Editing a nanobody against an HPt domain-containing protein

The target, an HPt domain-containing protein from Desulfovibrionaceae: MGCEQLEIAQRYLTDQLALSPIELGGFIKEVTNSLQVLMDRLDEAIDEGDFEEIIISAHTLKGCLGNLGLVEMSMVAKNIELGAQSTSPAHLGCYFMRLKRELACLL

The starting binder, a nanobody of 117 residues: QLQLVESGGGLVQAGGSLRLSCTASGSTKFMGWFRQGPGKEREFVAVIQVAAGITYYVDSVKGRFTISRDNAKNTLYLQMNSLKSEDTAVYYCAATPSNSIGGLNYWGKGTRVTVSS

Predicted structure:
């Protein structure tokens, strides 16, 4: 069973970077490690209701996912960022759980 | 059209340090350093993913070289410490524009680094 998000990121990064296959694998490892850290920060910020940290973490996650070619996941992160900036934060947990589910095989 | 201008190359003794700079004329999503030594093919040195600051290095420079970026100046840096004679090369800055679907397809003219023993 393949990982759709990993396949998308691999094809995208192959097109974006002048790296050998070994170097690309190493870079993807660094990206997934950093992505896990960002996911953990955002999860904690949502649990604590720390809206400033939610905004910062979601913004960074949006950029990272976009630069992996994971456009749909980047948009989910954007919705978390916008939701945290608004007066209607009710759906942040749902959006985060979608990120966690869709990115599980990559992490 | 993205333009990249490197600077900071020169002659340095083995064990010494040098800092390379590369200024980009526009927004980038990946930036990196490559080098070409005498009689050798170009090789990867380091890359940074601009949005999250994620870095990756070739094994031969890990712990000695640090890639970083000043977002306000659109400037990429390579801090090179503990230089060895095998680090002698022309160093090239490369980048992908933020709105490009292509790869690292914009390159500077290079800056020469010579490490003498």
């Amino acid at each position: 069973m393949g990982c759709e998000q990993l396949e998308i990121a691999q094809r995208y990064l192959t097109d974006q970077l002048a790296l050998s296959p070994i170097e690309l694998g190493g870079f993807i490892k660094e990206v997934t490690n950093s992505l896990q850290v960002l996911m953990d920060r955002l999860d904690e910020a949502i649990d604590e209701g720390d809206f400033e940290e939610i905004i910062i973490s979601a913004h960074t996650l949006k950029g990272c996912l976009g630069n992996l070619g994971l456009v749909e996941m980047s948009m989910v992160a954007k919705n978390i960022e916008l939701g945290a900036q608004s007066t209607s934060p009710a759906h942040l947990g749902c959006y985060f759980m979608r990120l966690k589910r869709e990115l599980a095989c990559l992490l | 059209q993205l333009q990249l201008v490197e600077s900071g190359g020169g002659l340095v003794q083995a064990g010494g340090s040098l800092r390379l700079s590369c200024t980009a004329s526009g927004s980038t999503k990946f930036m990196g350093w490559f080098r070409q030594g005498p009689g050798k093919e170009r090789e990867f040195v380091a890359v940074i993913q601009v949005a999250a600051g994620i870095t990756y290095y070739v094994d031969s420079v890990k712990g000695r070289f640090t890639i970083s970026r000043d977002n306000a100046k659109n400037t990429l840096y390579l801090q090179m410490n503990s230089l060895k004679s095998e680090d002698t090369a022309v160093y090239y800055c490369a980048a992908t524009p933020s709105n490009s679907i292509g790869g690292l397809n914009y390159w500077g003219k290079g800056t020469r680094v010579t490490v003498s023993s």

The site is mostly helical. The target offers nonpolar side chains such as Leu13, Phe27 and Val31, polar ones such as Gln16 and Asn67, and a loop from Leu17 to Leu19. Numbering runs sequentially along each chain, not by an antibody scheme. All structures and binding effects here come from computation rather than measurement.

Each mutant is made by editing the parent, the best binder so far, and is compared with it.

Q: With valine in place of both Thr96 and Ile101, would the binder lose grip on the target?

A: No, its predicted grip tightens, and this becomes the parent. Val96 rests against the target's Gln16, which threonine only grazed, and binder Leu104 gains contact with target Ala18. Residue 101 keeps its backbone hydrogen bond to Gln16. Trading a hydroxyl for a methyl at 96 may improve the fit, though either edit could be responsible.

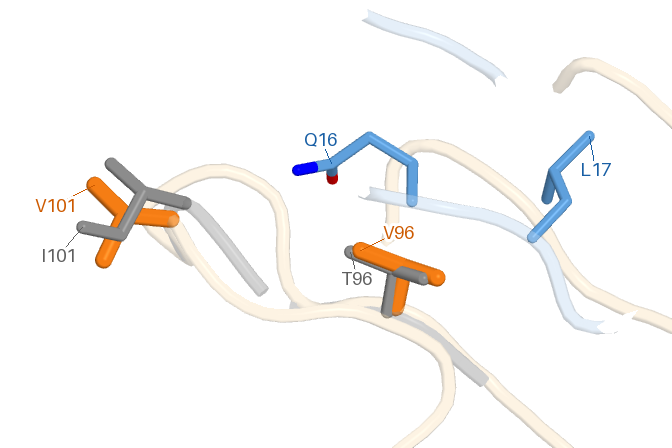
Valines in place of Thr96 and Ile101 near target Gln16 and Leu17, with old side chains gray, new ones orange and target residues blue. Each close-up shows one of several predicted models, with close polar atoms joined by dashes; a bond that most other predictions lack is treated as absent in the text.

Q: Is my colleague right that asparagine in place of Ala52, with serine in place of Gly102, weakens binding?

A: Yes, predicted binding is far weaker. Ala52 lay against target Cys64, and Gly102's backbone hydrogen-bonded to target Gln16. The mutant cannot be placed reliably, so crowding by the larger side chains is only a guess.

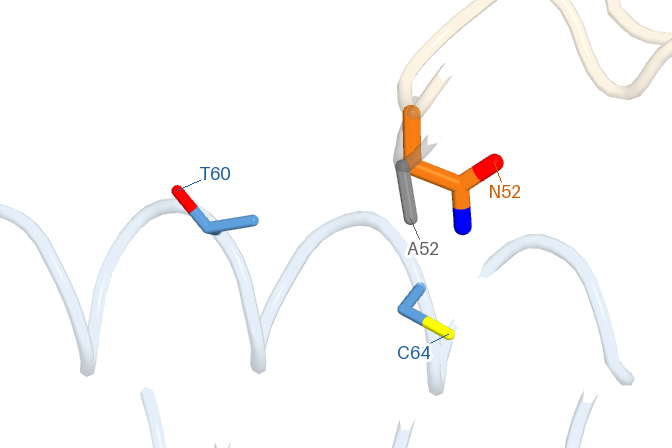
Asparagine in place of Ala52, near target Thr60 and Cys64.

Q: Would serine in place of Ala51 and arginine in place of Ile54 compromise the binder's hold?

A: Yes, severely, by prediction. Ala51 met target Gly63, while Ile54 covered target Glu30, Val31 and Ser34. No dependable arrangement emerges for the mutant. A long, charged arginine may suit this partly nonpolar patch poorly, despite the nearby glutamate.

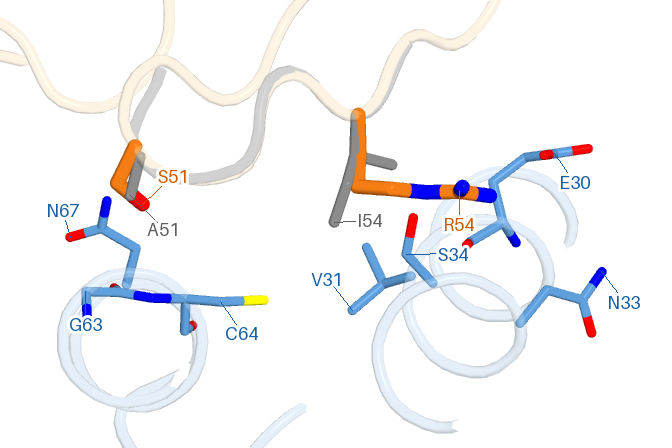
Serine in place of Ala51 and arginine in place of Ile54, laid onto the parent's pose near target Glu30, Val31, Ser34 and Gly63.

Q: Is methionine in place of Gln49, with lysine in place of Thr55, an improvement or a regression?

A: A large predicted improvement, and both edits carry forward. Gln49 touched the target's Cys64 and Asn67 and hydrogen-bonded to the Cys64 backbone. Methionine gives up that bond but adds target Phe27, Val31 and Leu68, a nonpolar cluster that plausibly suits its flexible, oily side chain. Residue 55 still only skims target Glu30. Elsewhere, binder Ala52 eases off Cys64 and binder Val101 loses its bond to target Gln16.

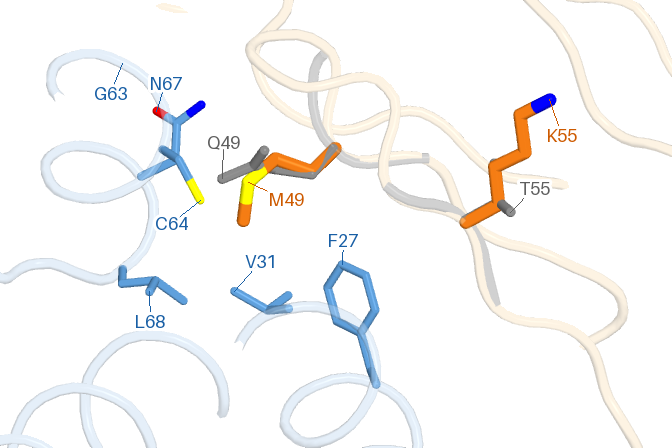
Methionine in place of Gln49 and lysine in place of Thr55, with target Phe27, Val31, Cys64 and Leu68.

Q: With valine in place of both Met49 and Tyr56, would the binder lose grip?

A: Yes, its predicted grip loosens greatly. Met49 reached into the nonpolar cluster, and Tyr56 lay across target Glu23, Gly26 and Phe27. Valine may be too short for either job, but the mutant's placement is too uncertain to tell.

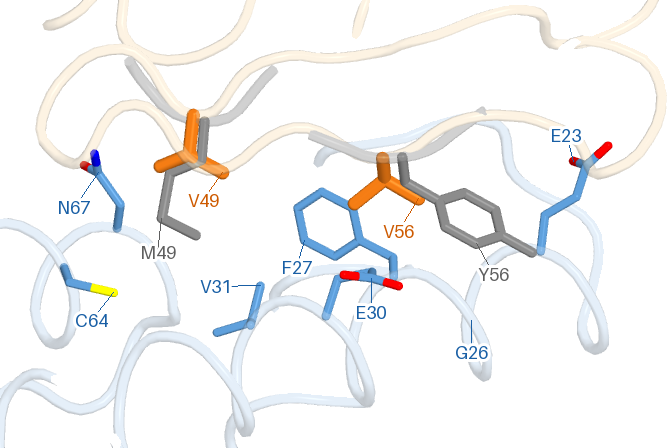
Valines in place of Met49 and Tyr56, with target Glu23, Phe27 and Val31.

Q: My colleague expects poorer binding with asparagine in place of Lys29 and threonine in place of Met49. Is that so?

A: Yes, far poorer in the prediction. Lys29's hydrogen bonds to target Tyr12 and Gln16 disappear, and Thr49 retains only target Phe27 and Asn67. Both replacements seem to lack reach. Binder Ala52 regains target Cys64, but binder Gly102 loses its bond to Gln16.

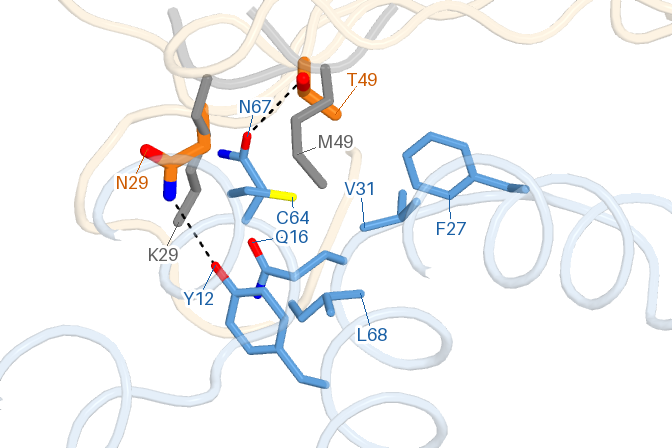
Asparagine in place of Lys29 and threonine in place of Met49, with target Tyr12, Gln16, Phe27 and Asn67.

Q: Would leucine in place of both Ala51 and Ile54 compromise the hold?

A: Yes, the computed hold is much weaker. Leu51 meets target Gly63 as alanine did, while Leu54 keeps target Val31 and Ser34 but loses Glu30. Isoleucine's branching may fit this helix better, though so small a contact change hardly explains the drop.

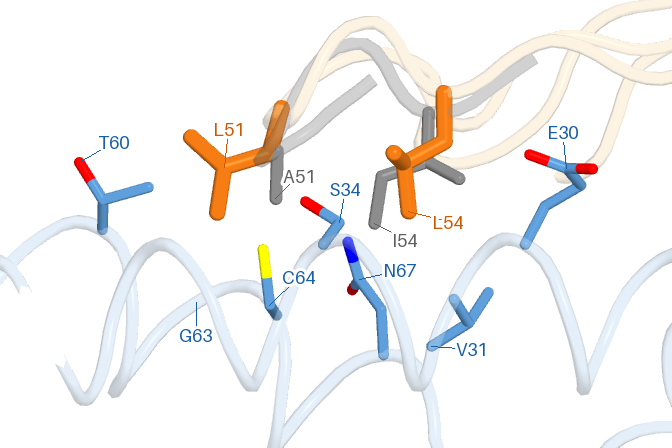
Leucines in place of Ala51 and Ile54, with target Glu30, Val31, Ser34 and Gly63.

Q: Is tyrosine in place of Phe30, with glycine in place of Ala52, an improvement or a regression?

A: A predicted improvement, and this is the new parent. Tyr30 keeps the ring's contacts with target Leu13, Leu17, Phe27 and Asn67 and adds a hydrogen bond to the Asn67 backbone. That is a plausible source of the gain, although Gly52, still only brushing target Thr60 and Cys64, may contribute. Binder Ala51 gains Cys64, while binder Met49 loses Phe27.

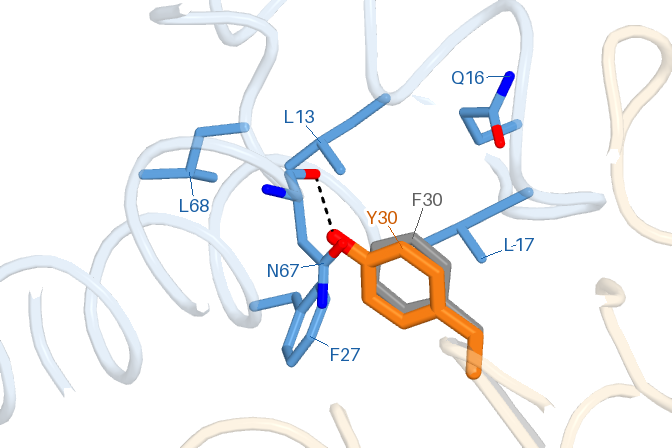
Tyrosine in place of Phe30, among target Leu13, Leu17, Phe27 and Asn67.

Q: If valine stood in place of both Met49 and Ala51, would the grip loosen?

A: Yes, sharply, as modelled. Met49 touched target Val31, Cys64, Asn67 and Leu68, and Ala51 sat against target Gly63 and Cys64. The new contacts cannot be read with confidence, but shortening residue 49 is again a suspect.

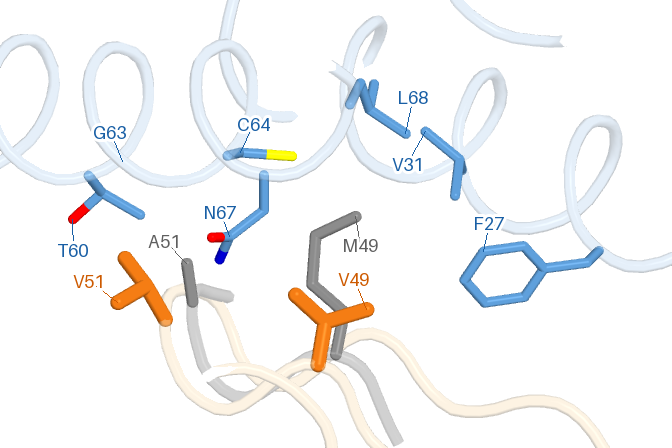
Valines in place of Met49 and Ala51, with target Val31, Gly63, Cys64 and Leu68.

Q: Is it true, as my colleague thinks, that glutamine in place of Met49 and histidine in place of Lys55 weaken binding?

A: Yes, predicted binding falls a long way. Gln49 recovers its hydrogen bond to the target's Cys64 backbone but abandons target Val31 and Leu68, and binder Ala51 loses Cys64. His55 stays peripheral. Nonpolar contact at 49 appears to be worth more than that bond.

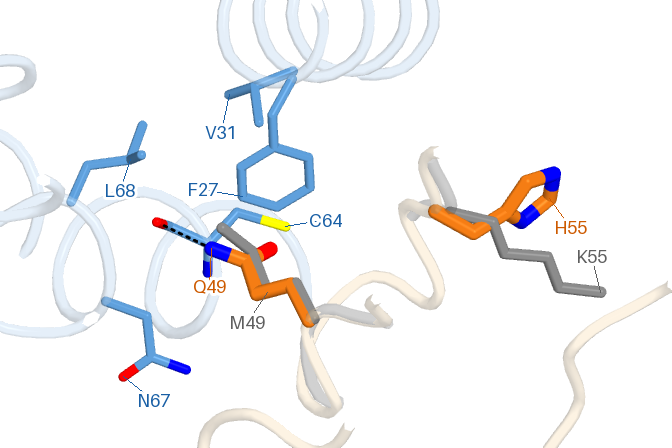
Glutamine in place of Met49 and histidine in place of Lys55, with target Val31, Cys64 and Leu68.

Q: Would serine in place of Lys29 and tryptophan in place of Val96 compromise the hold?

A: Yes, the hold is expected to weaken. Trp96 presses against target Gln16 and Leu17, which the parent's valine only grazes, and hydrogen-bonds to the Gln16 backbone. Ser29, however, forfeits lysine's bonds to target Tyr12 and Gln16, a loss that may outweigh the gain.

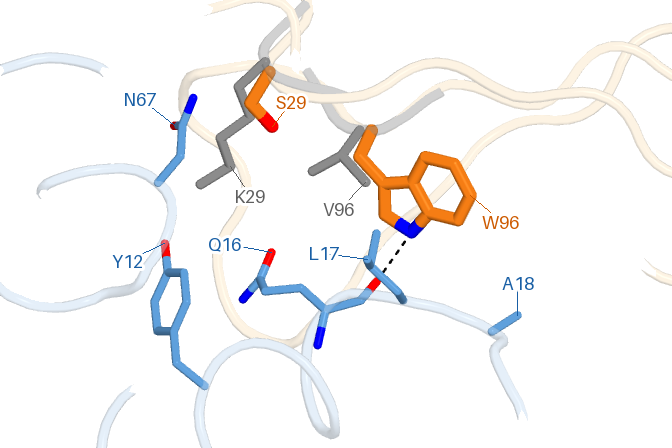
Serine in place of Lys29 and tryptophan in place of Val96, with target Tyr12, Gln16 and Leu17.

Q: Is threonine in place of Lys55, with glutamate in place of Ser98, an improvement or a regression?

A: Neither; predicted binding is on par, and the parent stays. Residue 55 skims target Glu30 either way, and residue 98 has no consistent partner. This suggests that methionine supplied most of the earlier gain it shared with Lys55.

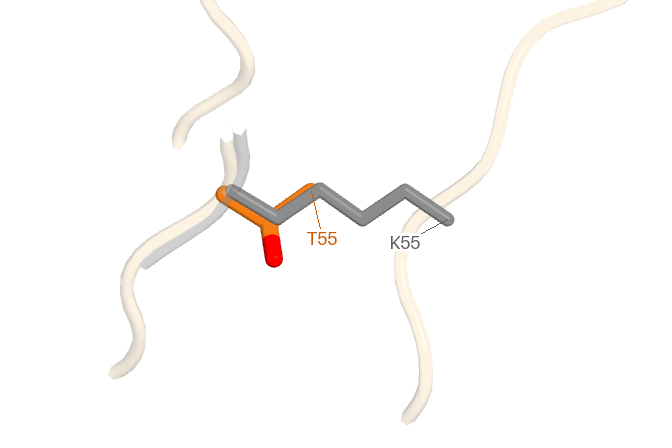
Threonine in place of Lys55, with no target residue near enough to draw.

Q: With valine in place of Ala51 and tyrosine in place of Leu104, would the binder lose grip?

A: No, its modelled grip is about the same, and the parent is kept. Val51 retains target Gly63 but not Cys64. Leu104 had a backbone-to-backbone hydrogen bond with target Gln16 and leaned on target Leu17 and Ala18, whereas Tyr104 merely brushes target Asp15. Binder Trp107 picks up Ala18, which may compensate.

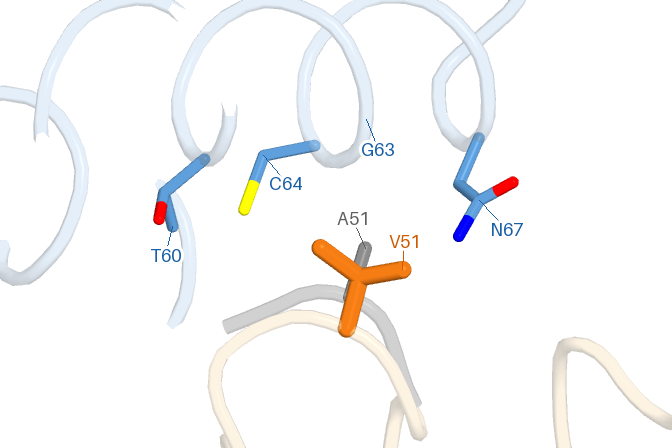
Valine in place of Ala51, near target Gly63 and Cys64.

Q: My colleague thinks lysine in place of Ala51 and serine in place of Leu104 make a poorer binder. Do you agree?

A: Yes, it is predicted to bind more weakly. Lys51 keeps only target Gly63, and small, polar Ser104 lets go of the target's loop. New hydrogen bonds, from binder Ser100 to target Gln16 and between the backbones of binder Gly103 and target Asp15, apparently do not make up the difference.

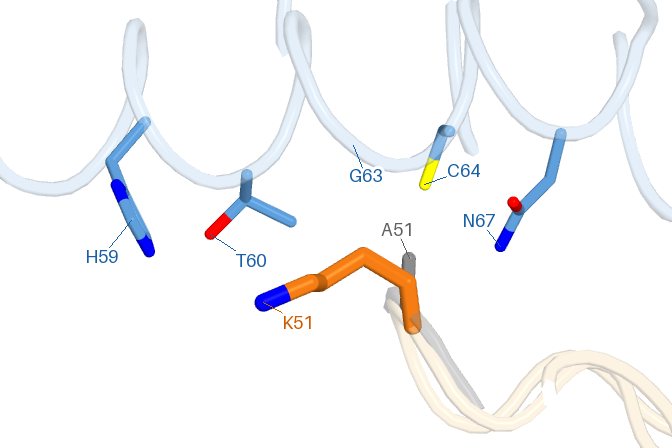
Lysine in place of Ala51, near target Thr60, Gly63 and Cys64.

Q: Would tyrosine in place of Ala51 and valine in place of Gly52 compromise the hold?

A: Yes, the predicted hold weakens. Tyr51 leaves target Gly63 and Cys64 to touch target Thr60 and hydrogen-bond to target His59, while Val52 settles onto Cys64. Binder Met49 trades target Leu68 for Phe27, so the added bulk may disturb the neighboring fit.

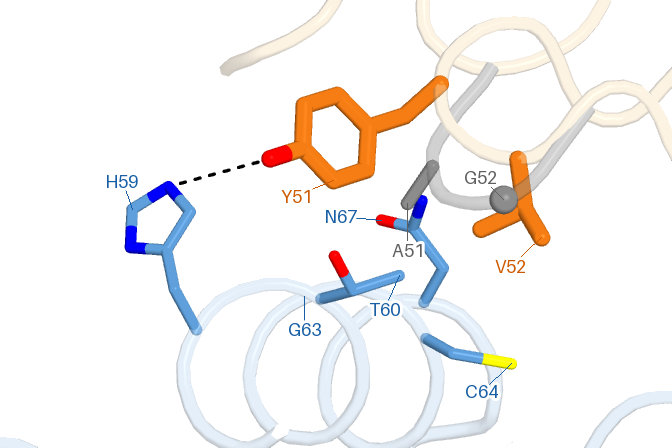
Tyrosine in place of Ala51 and valine in place of Gly52, with target His59, Thr60 and Cys64.

Q: Is asparagine in place of Tyr30, with phenylalanine in place of Met49, an improvement or a regression?

A: A large predicted regression. Between them, the old residues covered much of the target's nonpolar surface, including Leu13, Phe27, Val31 and Leu68. The mutant has no trustworthy placement. Asparagine may be too small and polar, and phenylalanine may be too rigid.

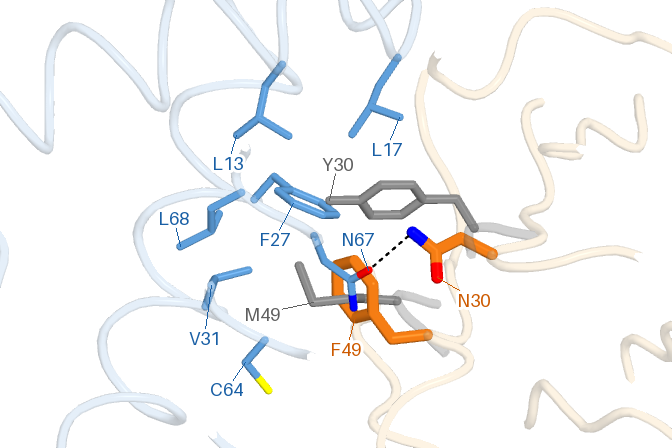
Asparagine in place of Tyr30 and phenylalanine in place of Met49, with target Leu13, Phe27, Val31 and Leu68.

Q: Would the grip loosen with valine in place of Tyr56 and phenylalanine in place of Leu104?

A: Yes, greatly, by prediction. Val56 keeps target Phe27 but misses Glu23 and Gly26, probably for want of a broad ring. Phe104 holds only target Leu17. Binder Val101 regains its bond to target Gln16, but binder Tyr30 and Phe34 lose target Leu13 and Ala18, respectively.

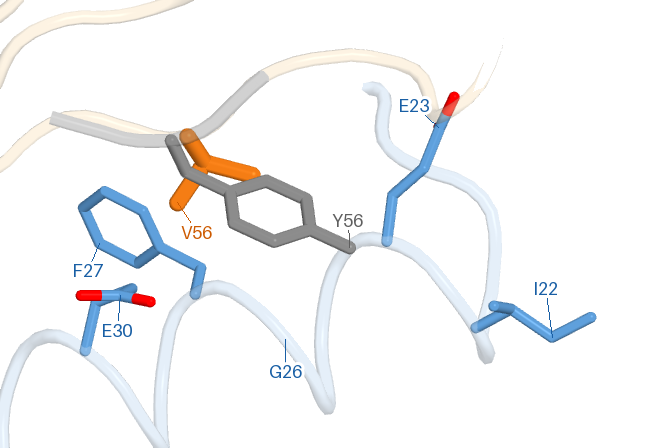
Valine in place of Tyr56, near target Glu23, Gly26 and Phe27.

Q: Is my colleague right to expect weaker binding from asparagine in place of Tyr30 and leucine in place of Val96?

A: Yes, computed binding is far weaker. Asn30 gives up the ring's contacts and hydrogen bond, only grazing target Gln16 and Asn67, and Leu96 stays marginal. Binder Met49 regains target Phe27, but binder Lys29 loses target Tyr12 and Asn67, and binder Phe34 loses target Ala18. The ring may therefore help seat the surrounding interface.

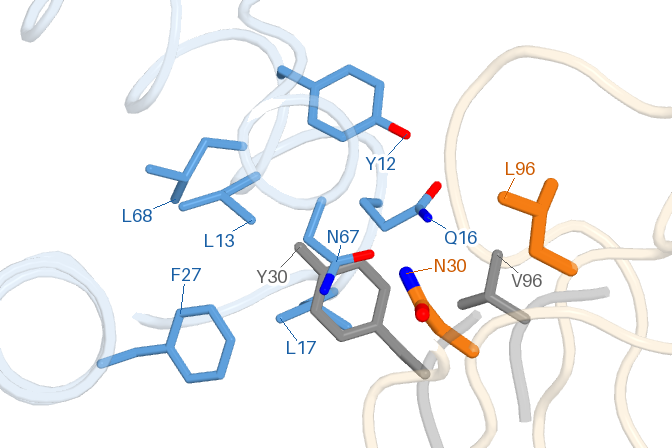
Asparagine in place of Tyr30 and leucine in place of Val96, with target Leu13, Gln16, Phe27 and Asn67.

Q: Which design is best overall?

A: The parent carrying Tyr30, Met49, Gly52, Lys55, Val96 and Val101. It has a confidently modelled interface and is predicted to bind far better than the starting nanobody.

Its sequence: QLQLVESGGGLVQAGGSLRLSCTASGSTKYMGWFRQGPGKEREFVAVIMVAGGIKYYVDSVKGRFTISRDNAKNTLYLQMNSLKSEDTAVYYCAAVPSNSVGGLNYWGKGTRVTVSS

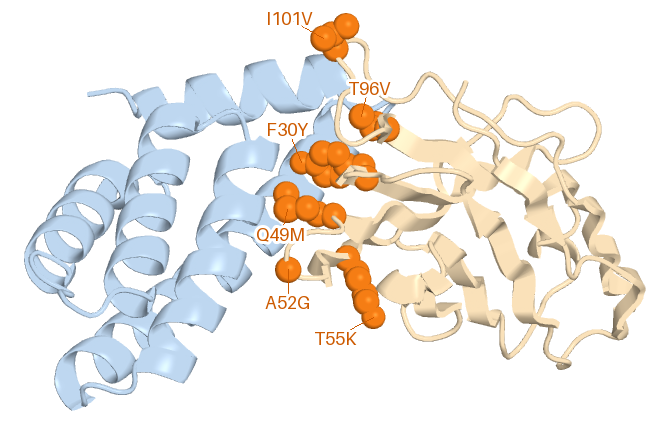
The whole final complex, with the target pale blue, the binder pale orange and the side chains that differ from the start as orange spheres.

Q: What does this target want from a binder?

A: The predictions favor a well-covered nonpolar center with hydrogen bonds around it, though the edits came in pairs, so each position's role is inferred. Binder position 30 suits an aromatic ring over target Leu13, Leu17 and Phe27, preferably tyrosine, which also bonds to the target's Asn67 backbone. Position 49 suits long, flexible methionine, reaching target Val31 and Leu68. Around them, the favored choices are Lys29 for bonds to target Tyr12 and Gln16, Ile54 against target Glu30, Val31 and Ser34, and Tyr56 across target Glu23, Gly26 and Phe27.

Small residues are favored at binder positions 51 and 52, beside target Gly63 and Cys64, although one mutant tolerates valine at 51. The binder's Phe34, Phe44 and Leu104 cover the target's loop, with tyrosine at 104 tolerated in that same mutant. Positions 55 and 98 seem to allow some freedom.

The predictions argue against replacing the binder's Met49, shortening its Lys29, removing the rings at 30 or 56, or crowding 51 and 52. They also caution against accepting a new hydrogen bond at the price of established nonpolar contact.